Designing a Minibinder for a Bacteroidales Histidine Kinase

How does a small helical protein cover nonpolar side chains when polar ones lie right beside them? This site on a histidine kinase from Bacteroidales mixes isoleucine, alanine, proline and tryptophan with hydroxyls, amides and acidic groups. Burying nonpolar surface is favorable, but a polar group that loses its water generally needs a new partner.

The target sequence: MKYGTLLVIDDNPSILTALKICLGNTFERILTLPRPDTAPMLLQQEQVDLILLDMNFSLGVNSGQDGLLWLRTFRRLHAHIPVVLITAFADVQLAIKGLKSGAADFVTKPWDNDELIRTLKDAIDRSQEVETLESIETTHIHKVVDQCHGNISRAAELLGITRQTLYAKLKR

The starting binder, a three-helix design: SAEMRRRMMEAGIQQYYNVVKGLAQKGQFTPDVDRELREAFRNLIRQYMSDEAVAAAWQDILAKVAALL

The predicted pose of the binder on its target:
Amino acid sequence: MKYGTLLVIDDNPSILTALKICLGNTFERILTLPRPDTAPMLLQQEQVDLILLDMNFSLGVNSGQDGLLWLRTFRRLHAHIPVVLITAFADVQLAIKGLKSGAADFVTKPWDNDELIRTLKDAIDRSQEVETLESIETTHIHKVVDQCHGNISRAAELLGITRQTLYAKLKR
Amino acid sequence: SAEMRRRMMEAGIQQYYNVVKGLAQKGQFTPDVDRELREAFRNLIRQYMSDEAVAAAWQDILAKVAALL
Repeated sequence: MKYGTLLVIDDNPSILTALKICLGNTFERILTLPRPDTAPMLLQQEQVDLILLDMNFSLGVNSGQDGLLWLRTFRRLHAHIPVVLITAFADVQLAIKGLKSGAADFVTKPWDNDELIRTLKDAIDRSQEVETLESIETTHIHKVVDQCHGNISRAAELLGITRQTLYAKLKR
Repeated sequence: SAEMRRRMMEAGIQQYYNVVKGLAQKGQFTPDVDRELREAFRNLIRQYMSDEAVAAAWQDILAKVAALL
């Protein structure tokens, strides 16, 4: 079974071709961009399930700084789409900063095909698992509140939690 | 720096071989795929062939790739 749509952002055409070939049996569709500046428009027009973002491309004076800004931009505008960083080993400190800024994981170049595939699959699966667990909780909470006709005190009693806890969960 | 450029060239060759080896292990390395990958990496390799050690490493990898077909 194939995963959905991958967006790869890397200015090296050799790398883009290699990724399309080695990931072609994993993803239903692979979109590529040589630069990140058109990505926000693409993300508005396309359903993208994962972004693979190179931090090593030349975007002006300081490409590492630009890469972190784009990561933060994608996270702010499209928080539901996991971002995996791909970087040369010499840029590991930049990848660590990226993880602290909300990247789902990172991969170093040169990559191993099976490790790359596993890392991308795990990033998608983790984002769906967390969303699924939260969705189940939210659905159950709203169902019980509805059964109580909006009576928060009664719903909290039935759920076995405090009224304050129920309010906090409903504000999410 | 010359050291950084050499490490980048060697990393590129290793990247190429890693992709080919992974595809071959899954039975996905065909003559059509070989042509596409060689074309995609040709310009990178040509850019770095001025270093004798890099050129020798590249020729060794090409021989290994040919054996996988």

All structures and outcomes here are computed predictions, and none comes from an experiment.

At the start, binder helix 1 runs past target Pro110, Trp111, Asn113 and Asp114, while helix 2 lies along target Ser14, Thr17, Ala18 and Ile21. Residues not labelled as the target's belong to the binder. Each mutant is made from, and compared with, the best design so far, called the template.

1. Gln28Tyr replaces a loop residue that grazes target Asn25. The variant is predicted to bind the target far worse, and the template stays. No reliable binding arrangement emerges. An aromatic ring may be too bulky for this edge of the interface.

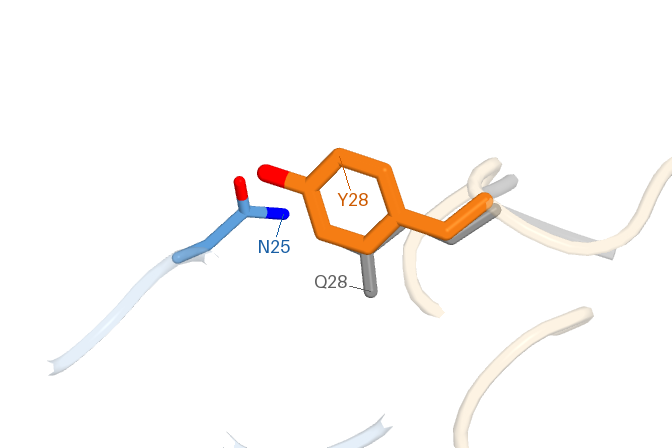
Gln28Tyr is laid onto the template's pose near target Asn25, with the old side chain gray, the new one orange and the target's residues blue. In every panel, a dashed line is a polar contact in that particular model; only those that persist from model to model count as bonds in the text.

2. Leu23Lys+Glu36Tyr+Phe41Tyr changes helices 1 and 2. Leu23 rests against target Ile21, Glu36 against target Thr17 and Ile21, and Phe41 against target Ser14 and Ala18. The variant is expected to bind much less strongly and is dropped. Its placement is uncertain, and the loss cannot be assigned to any one replacement.

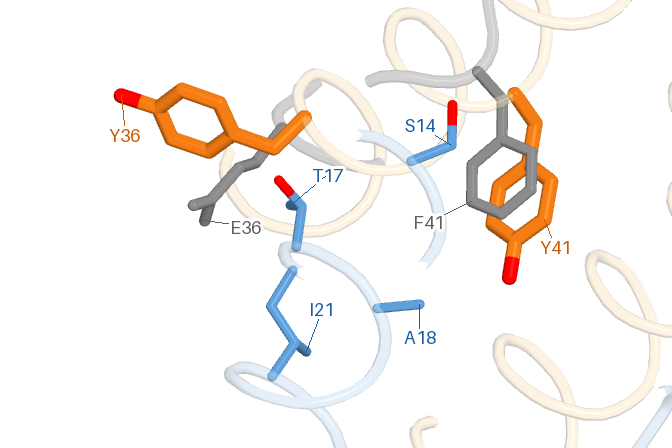
Glu36Tyr and Phe41Tyr are laid onto the template's pose near target Ser14, Thr17, Ala18 and Ile21.

3. Glu36Lys reverses the charge of the helix 2 residue lying against target Thr17 and Ile21. In this binder, it boosts predicted binding, and the mutant becomes the template. Lys36 only brushes the same residues, so closer packing is not the explanation. Removing a carboxylate from beside a nonpolar side chain may help.

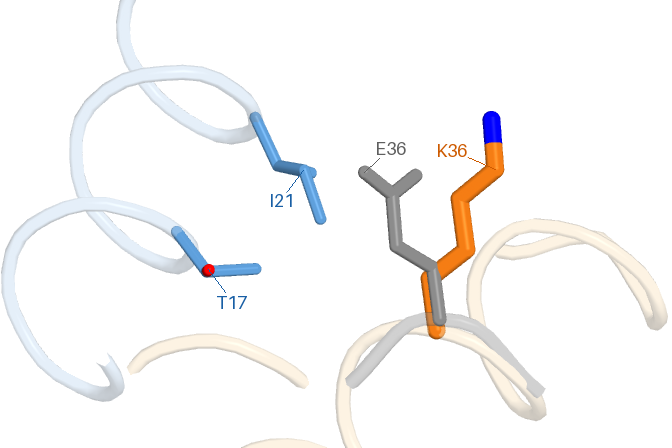
Glu36Lys is shown with target Thr17 and Ile21.

4. Leu44Phe enlarges a helix 2 residue that sits against target Ser14. What it produces is weaker predicted binding, so Leu44 stays. The ring meets target Asn12 instead, and the backbone of Ala40 loses its hydrogen bond to target Ser14. In this template, the larger side chain may nudge the helix out of place.

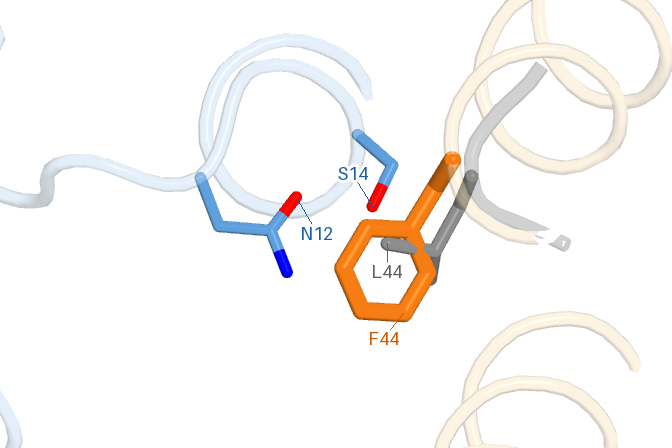
Leu44Phe is shown with target Asn12 and Ser14.

5. Glu3Leu+Met8Glu+Ala63Glu changes two positions in helix 1 and one in helix 3, none in lasting contact with the target. The variant is predicted to bind worse and is set aside. The new residues also make no lasting contact, so the interface does not explain the result.

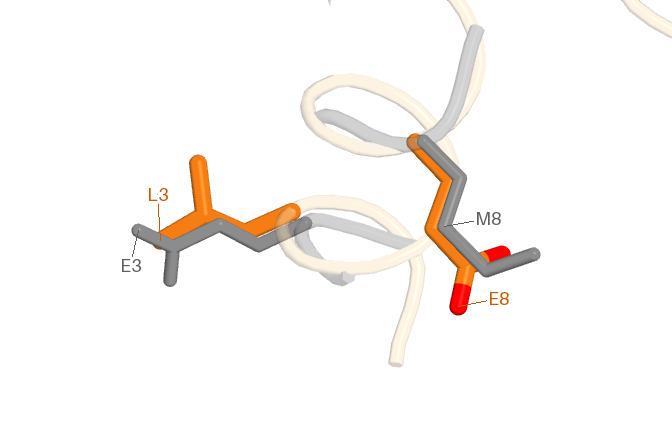
Glu3Leu and Met8Glu are shown, with no target residue near enough to draw.

6. Gln28Asp puts a shorter, acidic side chain at the loop position that skims target Asn25. The variant is expected to bind much less strongly and is not kept. Asp28 skims the same residue, so contacts give no clear reason, though the charge or reduced reach may matter.

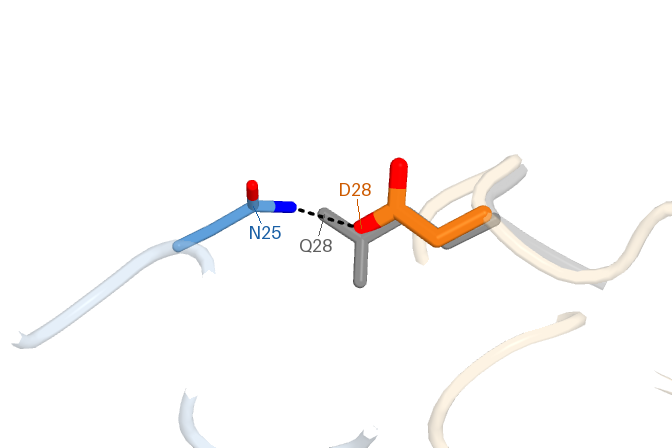
Gln28Asp is shown with target Asn25.

7. Ala11Gln+Gln28Leu+Phe29Leu alters helix 1 and the following loop. Ala11 lightly touches target Pro110, Gln28 grazes target Asn25, and Phe29 has no regular target partner. In this binder, the combination greatly reduces predicted binding, and the template stays. The binder docks differently, with Leu28 against target Gln93 and neither Gln11 nor Leu29 engaged. A new contact need not be a gain when the whole binder has moved.

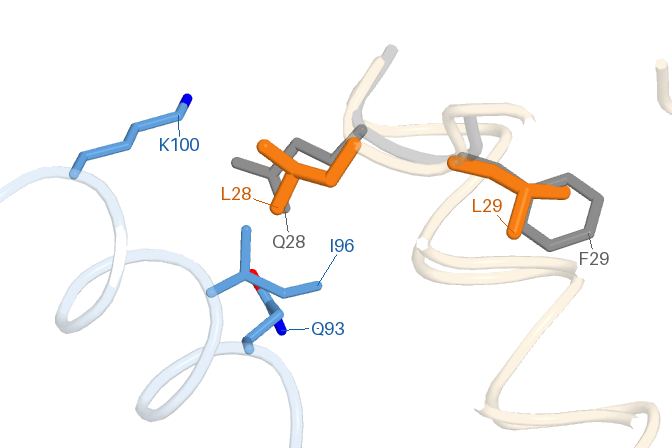
Gln28Leu and Phe29Leu are shown near target Gln93, Ile96 and Lys100, with the template laid onto the mutant's pose.

8. Leu23Asn+Val33Ile+Ala40Glu changes residues facing one target helix. Leu23 rests on target Ile21, which Val33 just reaches, while Ala40 lies against target Thr17 and hydrogen-bonds through its backbone to target Ser14. The computed result is much weaker binding, and the mutant is dropped. It has no dependable placement. Lost nonpolar contact at 23 and crowding at 40 are both possible causes.

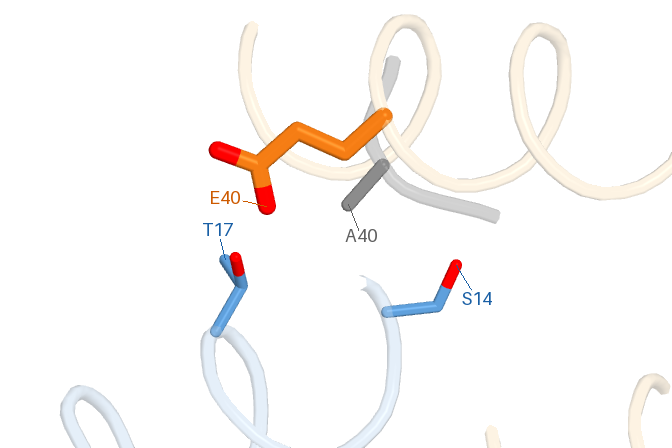
Ala40Glu is laid onto the template's pose near target Ser14 and Thr17.

9. Asn18Glu replaces a helix 1 amide that hydrogen-bonds to the backbone of target Trp111. The variant is predicted to bind far worse, so Asn18 stays. No convincing complex emerges. Glutamate is longer, charged and unable to donate a side-chain hydrogen bond, which probably makes it a poor partner for this backbone.

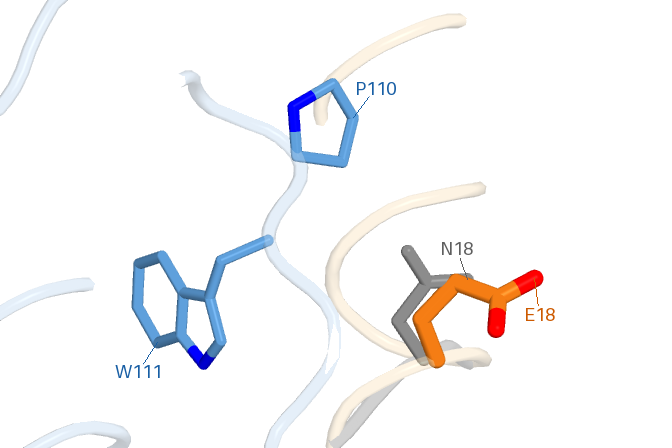
Asn18Glu is laid onto the template's pose near target Pro110 and Trp111.

10. Leu23Phe puts a ring where leucine, on helix 1, meets target Ile21. The variant is expected to bind much less strongly and is discarded. Its position on the target is unresolved. Since both side chains are nonpolar, size or shape is the likely difficulty.

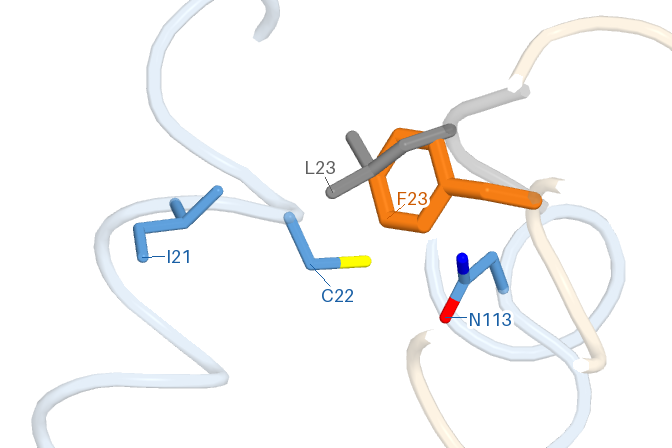
Leu23Phe is shown with target Ile21, Cys22 and Asn113.

11. Gln15Phe replaces a helix 1 residue that lies against target Pro110 and Trp111 and hydrogen-bonds to the latter's backbone. In this binder, it sharply reduces predicted binding, and Gln15 stays. The mutant cannot be placed reliably. A phenyl ring cannot supply that hydrogen bond, which plausibly accounts for the loss.

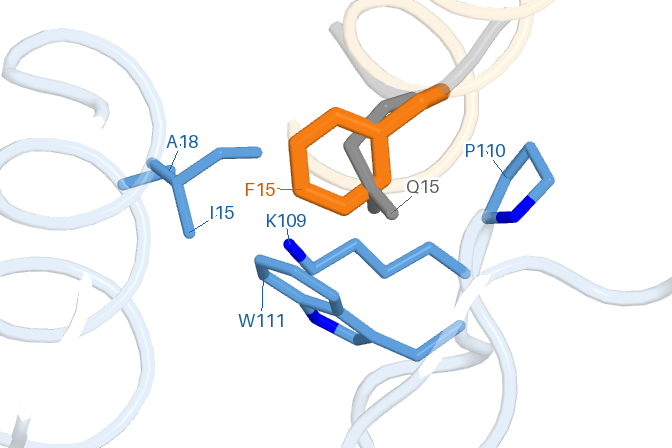
Gln15Phe is laid onto the template's pose near target Ile15, Ala18, Lys109, Pro110 and Trp111.

12. Gln28His brings an imidazole to the loop position that grazes target Asn25. What it produces is weaker predicted binding, and the template is unchanged. His28 lies against target Asn25 and hydrogen-bonds to it, but Phe41 loses its packing with target Ser14. The local gain may come at the expense of helix 2.

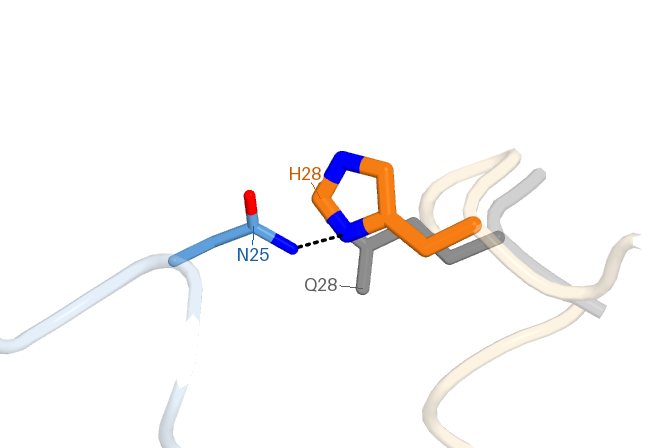
Gln28His is shown with target Asn25.

13. Leu44Gln makes the side chain resting on target Ser14 polar. The variant is predicted to bind far worse and is dropped. Gln44 hydrogen-bonds to that serine, while Phe41 loses its packing with target Ala18. The new bond probably fails to repay the lost nonpolar contact and the cost of shedding water.

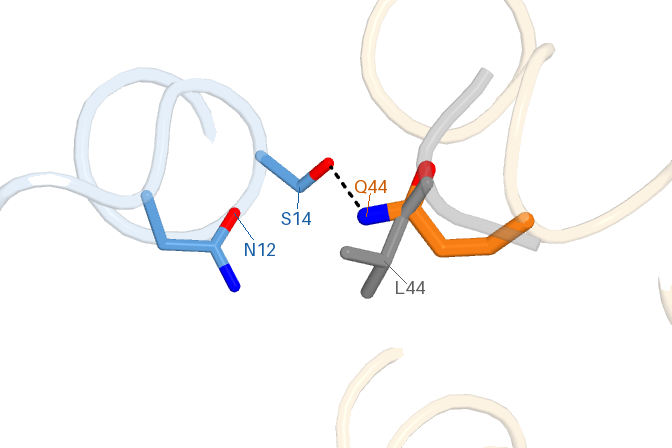
Leu44Gln is shown with target Asn12 and Ser14.

14. Val33Lys puts a long, charged side chain at a helix 2 position that just reaches target Ile21. The variant is expected to bind more strongly and becomes the template, carrying both Lys33 and Lys36. Lys33 now lies against target Ile21, while Leu23 loosens its contact there. Lysine's methylene groups probably cover the isoleucine while its charged tip stays in water.

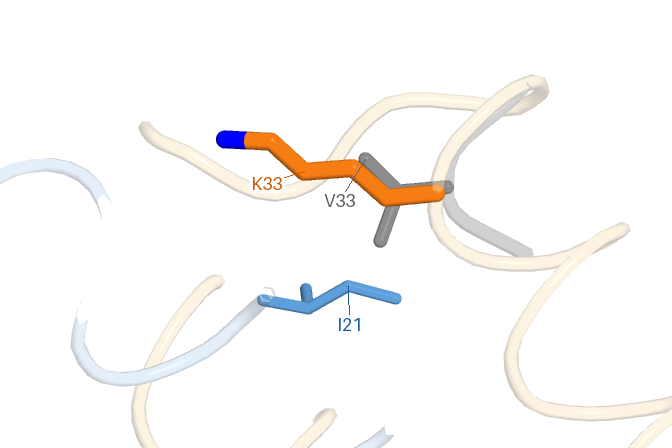
Val33Lys is shown with target Ile21.

15. Leu23Lys replaces a leucine that now only brushes target Ile21, Cys22 and Asn113. In this binder, it greatly reduces predicted binding and is not kept. No trustworthy arrangement is found. Despite its light contacts, this position may be too enclosed for a charge, or leucine may support the binder's own fold.

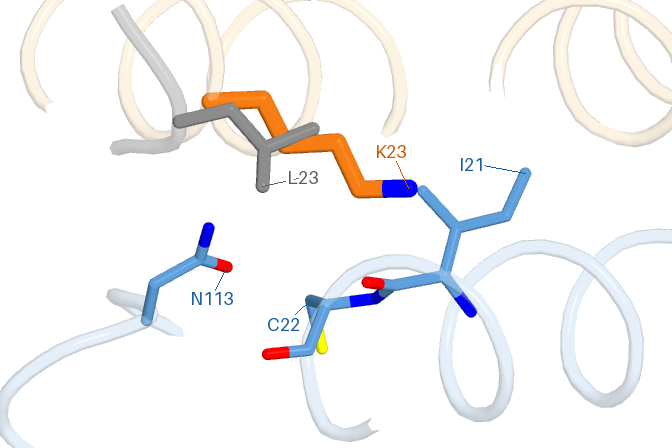
Leu23Lys is laid onto the template's pose near target Ile21, Cys22 and Asn113.

16. Gln15Glu+Gln25His+Gln28Asn replaces three glutamines. Gln15 lies against target Pro110 and Trp111 and bonds to the latter's backbone, Gln25 has no lasting target contact, and Gln28 now hydrogen-bonds to target Asn25. Together they produce much weaker predicted binding, and the template stays. The complex is poorly defined. Losing the donor at 15 or reach at 28 could be responsible, but the effects are not separated.

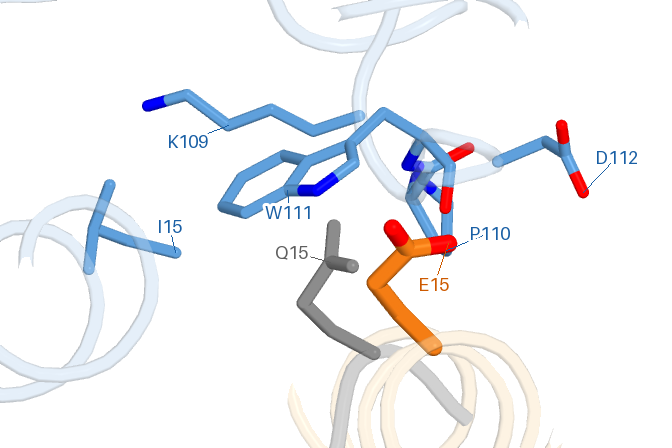
Gln15Glu is laid onto the template's pose near target Ile15, Lys109, Pro110, Trp111 and Asp112.

17. Tyr16Phe+Asn43Asp+Leu44Phe changes Tyr16 in helix 1 and Asn43 in helix 2, neither in regular target contact, along with Leu44, which rests on target Ser14. The variant is predicted to bind better, and all three replacements enter the template. Phe44 fits against target Asn12, Ser14 and Ile15. Phe16 grazes target Ser14 and Ala18, where Phe41 loses its packing, and Asp43 skims target Ser14. Leu44Phe alone lowers predicted binding in mutant 4, so the ring's value seems to depend on the surrounding sequence.

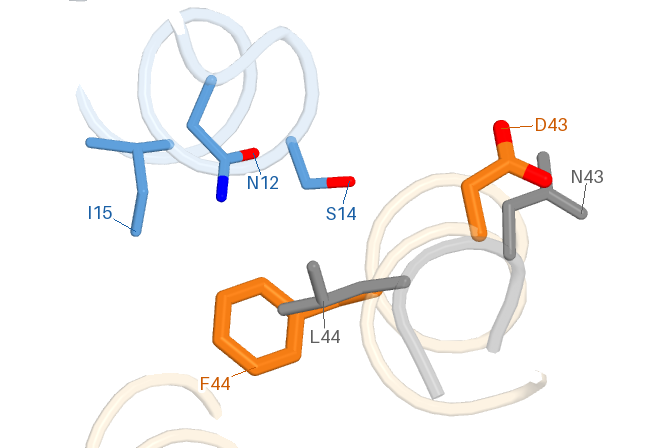
Leu44Phe and Asn43Asp are shown with target Asn12, Ser14 and Ile15.

18. Phe16Tyr restores the hydroxyl to the ring that grazes target Ser14 and Ala18. The variant is expected to bind less strongly, so Phe16 stays. Tyr16 makes no lasting target contact. Leu23 regains its packing with target Ile21, as does Phe41 with target Ser14 and Ala18, but that serine loses its hydrogen bond with Ala40 and its packing with Phe44. The hydroxyl probably alters how helix 2 sits.

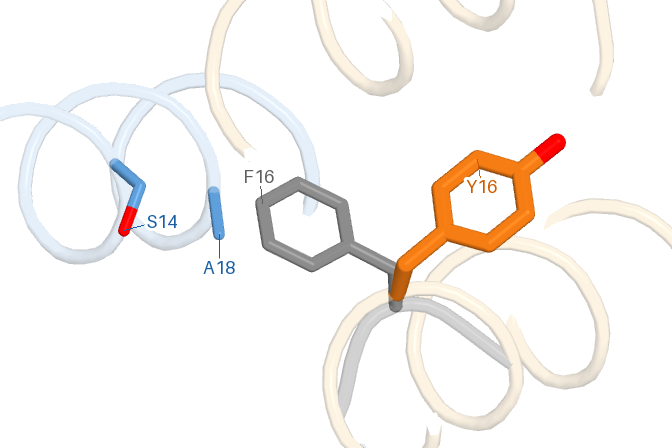
Phe16Tyr is shown with target Ser14 and Ala18.

The best design overall is mutant 17, which differs from the start by Tyr16Phe+Val33Lys+Glu36Lys+Asn43Asp+Leu44Phe. It is predicted to bind far better than the starting binder, and its interface is modelled with confidence.

Its sequence: SAEMRRRMMEAGIQQFYNVVKGLAQKGQFTPDKDRKLREAFRDFIRQYMSDEAVAAAWQDILAKVAALL

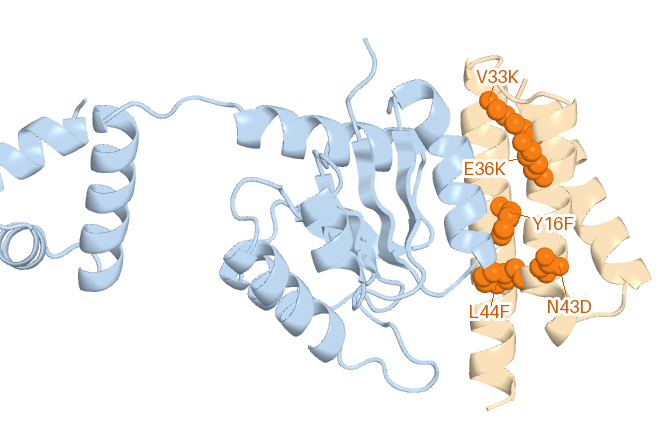
The whole final complex is shown with the target pale blue, the binder pale orange and the side chains that differ from the start as orange spheres.

On helix 1, the predictions favor neutral amides, Gln15 and Asn18, that hydrogen-bond to the backbone of target Trp111. Around them, Gln14 covers target Pro110, Val19 meets target Trp111 and bonds through its backbone to target Asn113, and Lys26 forms a salt bridge with target Asp114, though these three positions are never varied. In the loop, glutamine is favored at 28, opposite target Asn25.

On helix 2, the predictions favor nonpolar surface laid along the target helix: the stem of Lys33 on target Ile21, Leu37 on target Ala18 and Ile21, and the small Ala40 on target Ser14 and Thr17, with its backbone bonded to the serine. Lysine is preferred to glutamate at 36. Phe44 covers target Asn12, Ser14 and Ile15 in the design that also carries Phe16 and Asp43. There, phenylalanine is preferred to tyrosine at 16, while the separate effect of Asp43 is unknown.

The predictions argue against phenylalanine at 15, glutamate at 18, phenylalanine or lysine in place of Leu23, tyrosine, aspartate or histidine at 28, and glutamine at 44. They favor keeping both helices well seated over adding a hydrogen bond at the cost of packing elsewhere.